Reading the interface of a minibinder for a PIN domain protein

The starting design is a 64-residue minibinder, an acidic N-terminal loop followed by two helices, that lies against a mostly helical face of a PIN domain-containing protein from unclassified Actinomycetota. Every structure and every verdict on binding here comes from prediction, not measurement.

Target sequence: MIFIDTNIFLRYFEREDELVYRKTERLFTEIVNGNVTGISTSLVIAEVIWVLKKFYSWDKEEICNNIELILKTPNIRFKERSILIEAINLYREKNINFIDAYNYFFMRANGIDEIYSFDRDFDELPDIKRLEP

Starting binder: DDDDDDDDDDDYYFSEEDLEKVLKLAVKYYEEYVKSGGKDEKALKRFLRYAGMFALIARYLARR

In silico complex, binder last:
Amino acid sequence: MIFIDTNIFLRYFEREDELVYRKTERLFTEIVNGNVTGISTSLVIAEVIWVLKKFYSWDKEEICNNIELILKTPNIRFKERSILIEAINLYREKNINFIDAYNYFFMRANGIDEIYSFDRDFDELPDIKRLEP
Amino acid sequence: DDDDDDDDDDDYYFSEEDLEKVLKLAVKYYEEYVKSGGKDEKALKRFLRYAGMFALIARYLARR
């Protein structure tokens, strides 16, 4: 099992260097074929989303389409796959950043219904209560 | 505890629905590229990525 870092996803999504892209395409082919088992993290997914949005100016729909495909890719493991899927769905449909969507579903998955935050975006989410110190 | 620690499952896989979605996206960006008179390089790169994804998913489904 091999860790997949942020730049592997980015070079696959942004085809700036053809030789590097072909290496990433070959890797994903080996993963889908079952010859390589990958693992990654919620932090890597969040970083990919941020870079695609802020550095490459991808619109939200394009980001969500490609992240959903990554999360459905066989033989890439994510410990928090269900939280990530829910977070990407919320990110697509609401005016909320991905990290806040992830934190919301982390709270829901762990039975945490109160949050200290100055971010009023949480006021629009069901079944939680935002608190200010 | 053990179920919470292993959130990966055997049910995550590409489906025929994924193949159809990727095909529609590839067609969409190919048409945008053509409408631009071959000038929209962003649309071309998106088309090529989705075409590659289509081929990858199609080969996966053919092996099942």

In the binder's loop, Tyr12 rests on target Arg81 and Ile85, while Phe14 sits against target Val32, Lys72, Thr73 and Pro74. Helix 1 runs past target Asn65, Glu68 and Leu69. Helix 2 begins with Arg46, Arg49 and Tyr50 gathered around target Glu62, then lays Met53, Leu56 and Tyr60 across a greasier surface that includes target Leu69, Val32 and Pro74. Each mutant is made from, and compared with, the baseline, meaning the best design so far.

1. If I had to sum up the prediction for F14D/L56M/R63K in a word, it'd be worse. Asp14 gives up the loop's contacts with target Val32 and Lys72 through Pro74. On helix 2, Met56 adds target Phe28, and Lys63 hydrogen bonds to the backbone of target Asn33. I suspect the cost lies in replacing a packed ring with a charge, but the mutations aren't separated.

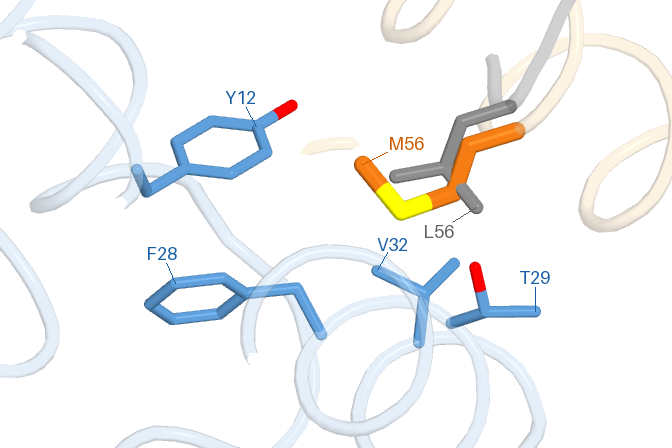
L56M, with the old side chain in gray, the new one in orange, and target Tyr12, Phe28, Thr29 and Val32 in blue. Dashes in these pictures mark polar contacts in a single prediction; only those that persist from model to model count as bonds in the text.

2. The binder with Y12D/F14L/K21R is predicted to bind about as avidly as the baseline. Asp12 trades packing for a salt bridge and a backbone hydrogen bond with target Arg81, and Leu14 holds target Lys72 through Pro74 but loses Val32. Arg21 keeps helix 1's salt bridge to target Glu68, though it lies near the target's positive Lys72 and Arg92. Gains and losses may cancel.

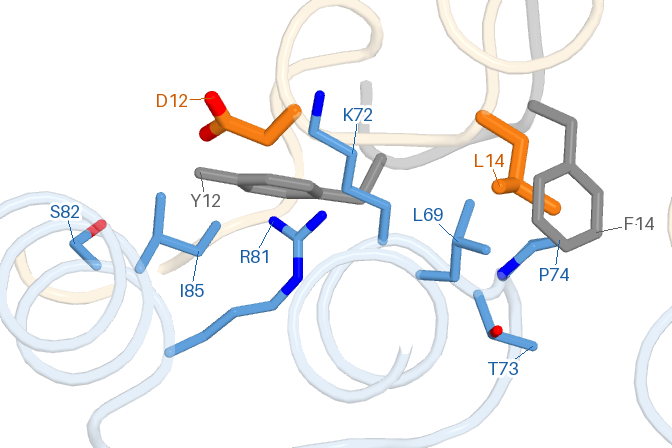
F14L and Y12D beside target Lys72, Thr73, Pro74, Arg81 and Ile85.

3. My guess from the model is that V22L leaves binding unchanged. Either side chain on helix 1 leans on target Leu69, and the extra carbon finds no new partner.

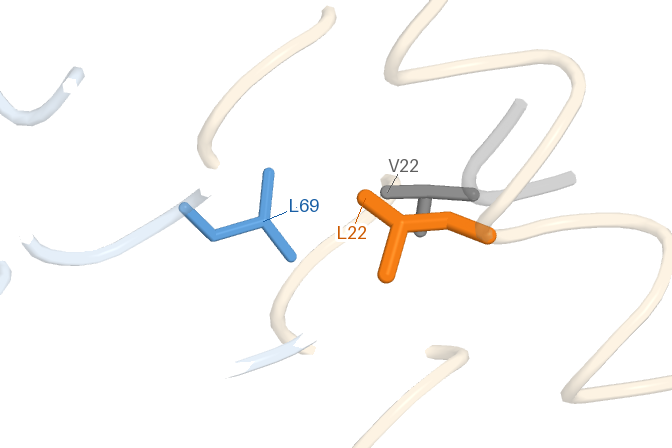
V22L next to target Leu69.

4. In a word, the prediction for Y12L is better, and this mutant becomes the baseline. The binder's tyrosine lay against target Arg81 and Ile85, whereas leucine only grazes target Lys72 and Ile85. Farther away, binder Arg46 gains a salt bridge to target Asp59. The local contacts don't explain the improvement.

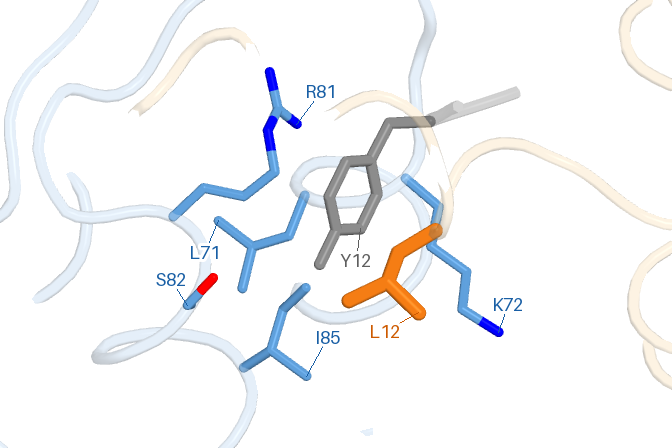
Y12L with target Leu71, Lys72, Arg81, Ser82 and Ile85.

5. With Y60M, the binder is expected to bind far less avidly than the baseline. Near the end of helix 2, methionine still meets target Val32 and Pro74, as tyrosine did, and the distant bridge from binder Arg46 to target Asp59 drops out. Aromatic rings stack well on proline, so my inference is that a thin, flexible chain replaces that flat face poorly.

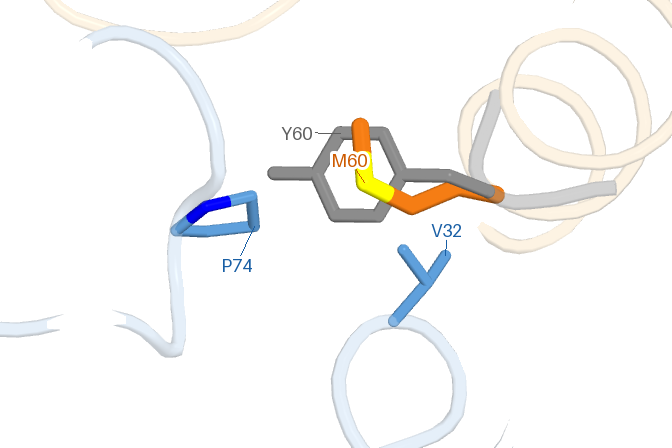
Y60M beside target Val32 and Pro74.

6. Going by the prediction, F14M weakens binding. Met14 keeps the loop's backbone hydrogen bond to target Lys72 and its packing on Lys72 through Pro74. However, it lacks the contact with target Leu69 that Phe14 makes in this baseline, and binder Met53 loses Leu69 too. Shape may matter more than that contact alone, since the neutral mutant carrying Leu14 lacks it as well.

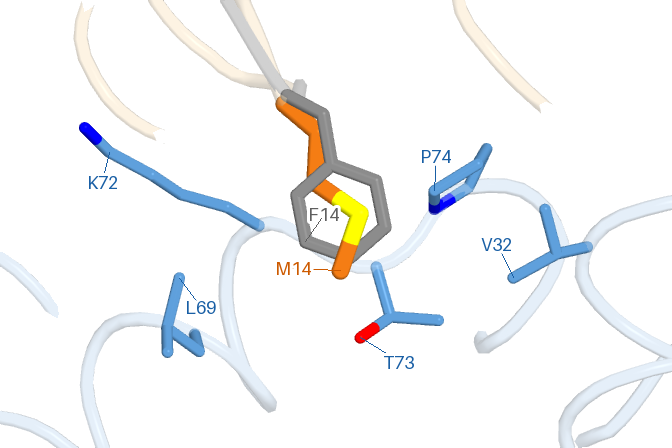
F14M among target Val32, Leu69, Lys72, Thr73 and Pro74.

7. My one-word summary of the computed result for D4E/D5E/L12M is neutral. Binder positions 4 and 5 make no lasting contact with either acid in place. Met12 settles against target Arg81, where leucine only brushed the surface nearby, and binder Arg46 loses its bridge to target Asp59. Leu12 stays.

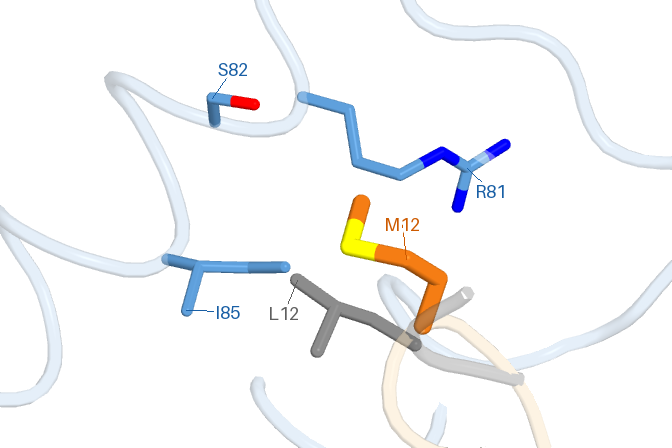
L12M near target Arg81, Ser82 and Ile85.

8. The I57E mutant is predicted to bind much less avidly than the baseline. Ile57 on helix 2 only skims target Leu69, and glutamate only skims target Val32 and Pro74, so direct contacts say little. All of those neighbors are nonpolar, though. A carboxylate there probably sheds water without finding a partner, and it may also disturb the binder's own packing.

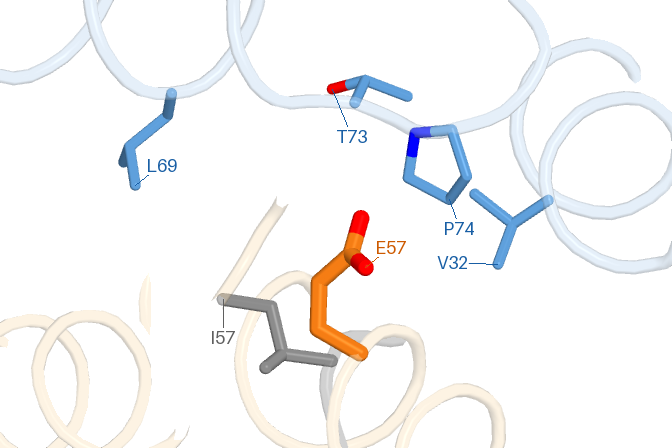
I57E with target Val32, Leu69, Thr73 and Pro74.

9. My reading of the model is that Y60W leaves binding about where it is. Tryptophan covers target Val32 and Pro74 as tyrosine does, which supports the idea that this spot wants a ring. Binder Arg46 loses target Asp59 here too, so that loss is unlikely to explain the large drop with Y60M.

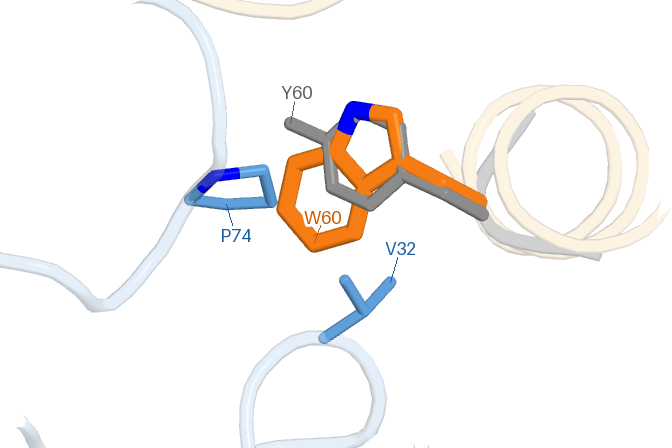
Y60W against target Val32 and Pro74.

10. The word for D4P, as modelled, is neutral. Neither aspartate nor proline engages the target steadily from this early part of the loop, so its charge and flexibility seem to matter little.

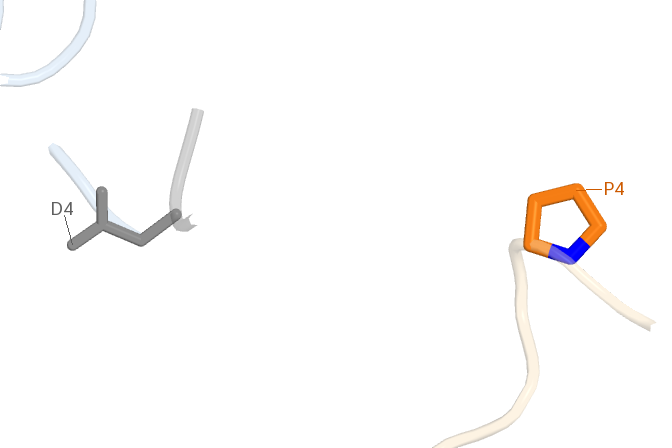
D4P, with the old binder laid onto the new pose and no target residue close enough to draw.

11. The binder with M53W should, by prediction, bind more avidly than the baseline, and it takes over that role. From the middle of helix 2, Trp53 keeps methionine's contacts with target Tyr12, Phe13 and Leu69, reaches target Ile70, and hydrogen bonds to target Asn66. Indole offers a broad nonpolar face plus an NH donor, which plausibly suits a hydrophobic pocket with a polar edge. The gain comes despite binder Leu25 leaving target Asn65.

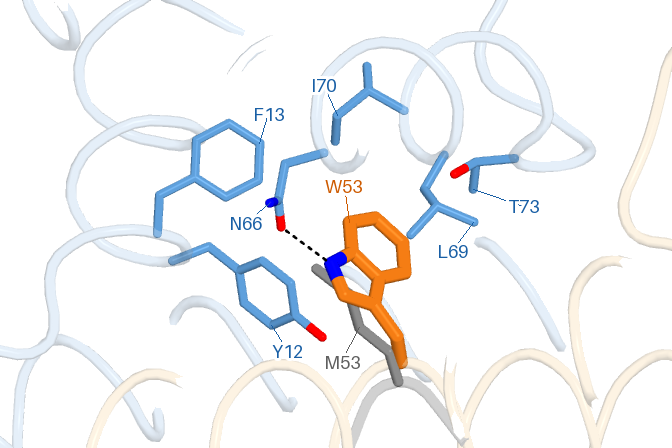
M53W among target Tyr12, Phe13, Asn66, Leu69, Ile70 and Thr73.

12. I'd expect from the model that L48I makes no real difference to binding. Both isomers sit on helix 2 at the fringe of the interface, just brushing target Arg15.

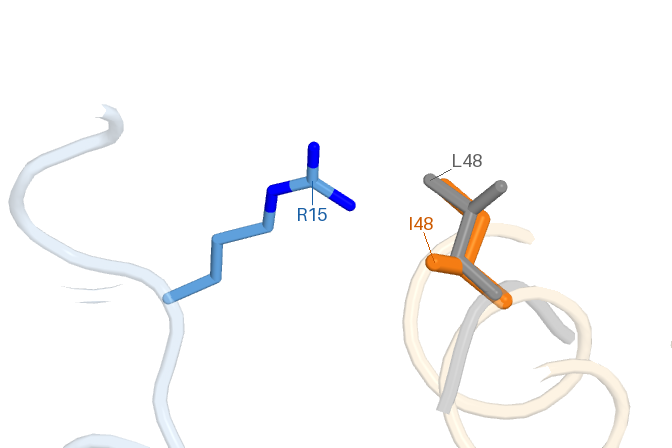
L48I near target Arg15.

13. Summed up in a word, the forecast for K21Q is neutral. Lys21 on helix 1 hydrogen bonds to target Asn65 and pairs with target Glu68, but it also sits near the target's positive Arg92. Glutamine hardly reaches Asn65, so attraction and repulsion disappear together and may offset each other.

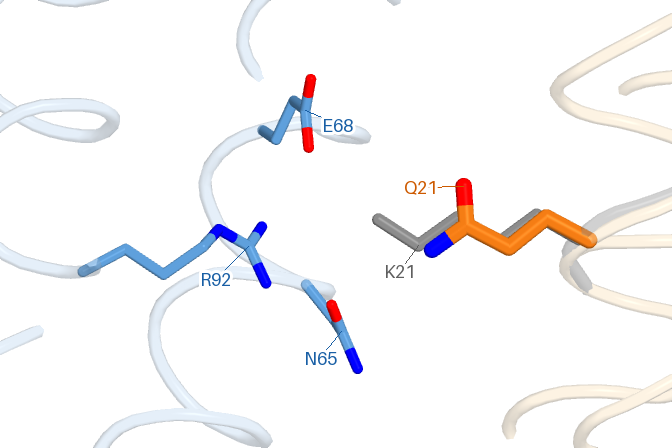
K21Q with target Asn65, Glu68 and Arg92.

14. With R59A, predicted binding is about as avid as the baseline's. Arg59 on helix 2 lies across target Thr29 and Val32, while alanine makes no steady contact. The arginine's packing apparently adds little on balance.

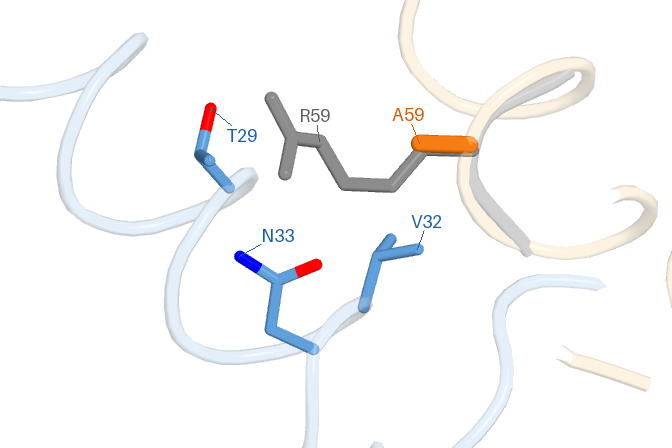
R59A beside target Thr29, Val32 and Asn33.

15. My guess, following the computation, is that R63E leaves binding unchanged. Arg63's hydrogen bonds to target Asn33 give way to a glancing touch on target Val32 and Asn33. At the tip of helix 2, those bonds probably compete with water and are worth little.

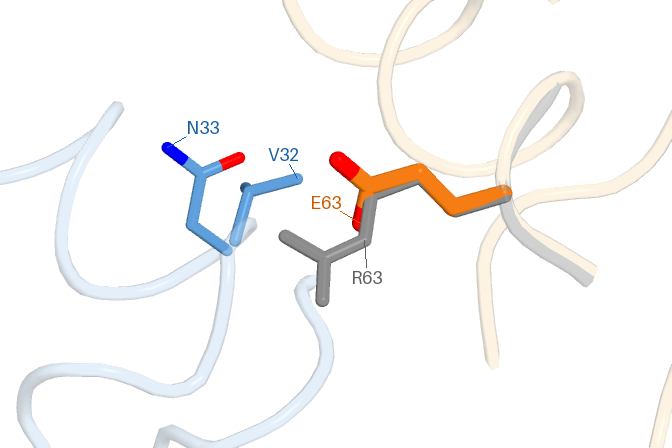
R63E near target Val32 and Asn33.

16. One word covers the prediction for K21V: neutral. Valine drops the lysine's polar contacts and its proximity to target Arg92, while binder Tyr50 picks up a hydrogen bond to target Asn65. As with glutamine, the salt bridge to target Glu68 looks dispensable.

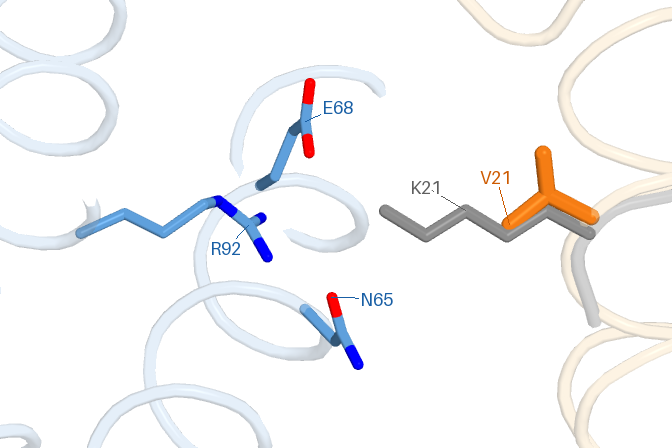
K21V with target Asn65, Glu68 and Arg92.

17. The binder with G52A/A55K/R59I is predicted to bind more avidly than the baseline, and these helix 2 mutations are all kept. Lys55 forms a salt bridge to target Glu25, where alanine had no steady partner. Ile59 retains target Val32 but not Thr29, and Ala52, like glycine, only grazes target Tyr12 and Tyr21. Binder Leu56 also gains target Tyr12. The new charge pair is an appealing explanation, and alanine may steady the helix, but no mutant isolates either effect.

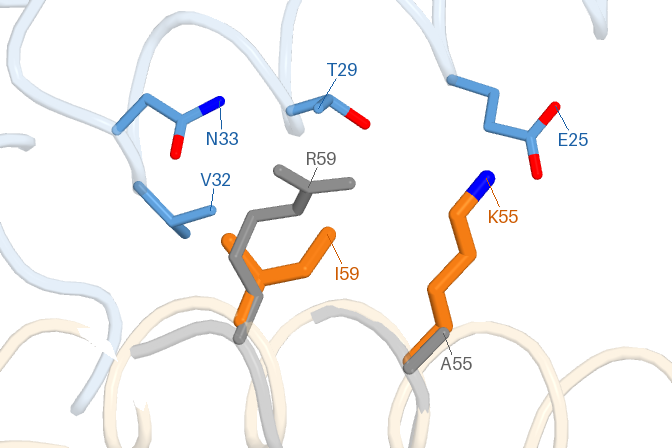
R59I and A55K alongside target Glu25, Thr29, Val32 and Asn33.

The best design overall carries Y12L/G52A/M53W/A55K/R59I. It is predicted to bind far better than the start, and its interface is modelled with confidence.

Final binder: DDDDDDDDDDDLYFSEEDLEKVLKLAVKYYEEYVKSGGKDEKALKRFLRYAAWFKLIAIYLARR

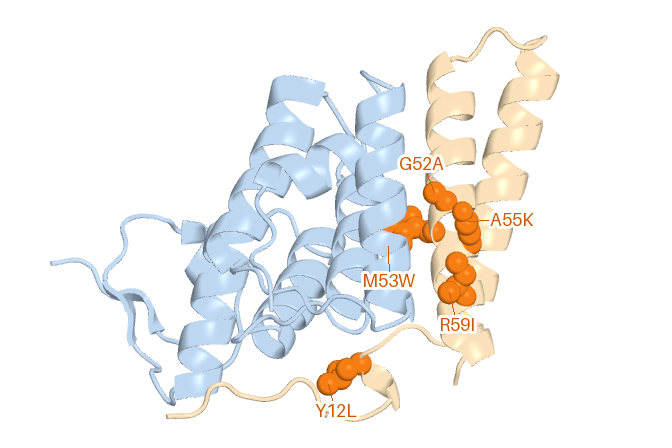
The whole final complex, with the target in pale blue, the binder in pale orange, and side chains that differ from the start as orange spheres.

For this target, the predictions favor aromatic side chains over the hydrophobic middle of the site. That means tryptophan at binder position 53 against target Tyr12, Phe13, Leu69 and Ile70, phenylalanine at 14 along target Lys72 through Pro74, and tyrosine or tryptophan at 60 on target Pro74. They also favor leucine over tyrosine at binder position 12, and Lys55 facing target Glu25, at least together with Ala52 and Ile59. Binder Leu56 adds nonpolar packing, and Tyr29, Arg46, Arg49 and Tyr50 supply donors and positive charge around target Glu62, though no mutant tests that polar cluster.

The predictions disfavor methionine at binder positions 14 and 60, an acid in place of Ile57, and probably an acid at 14. Binder positions 4, 21, 22, 48 and 63 tolerate the single substitutions tried, so they look like the places with the most freedom.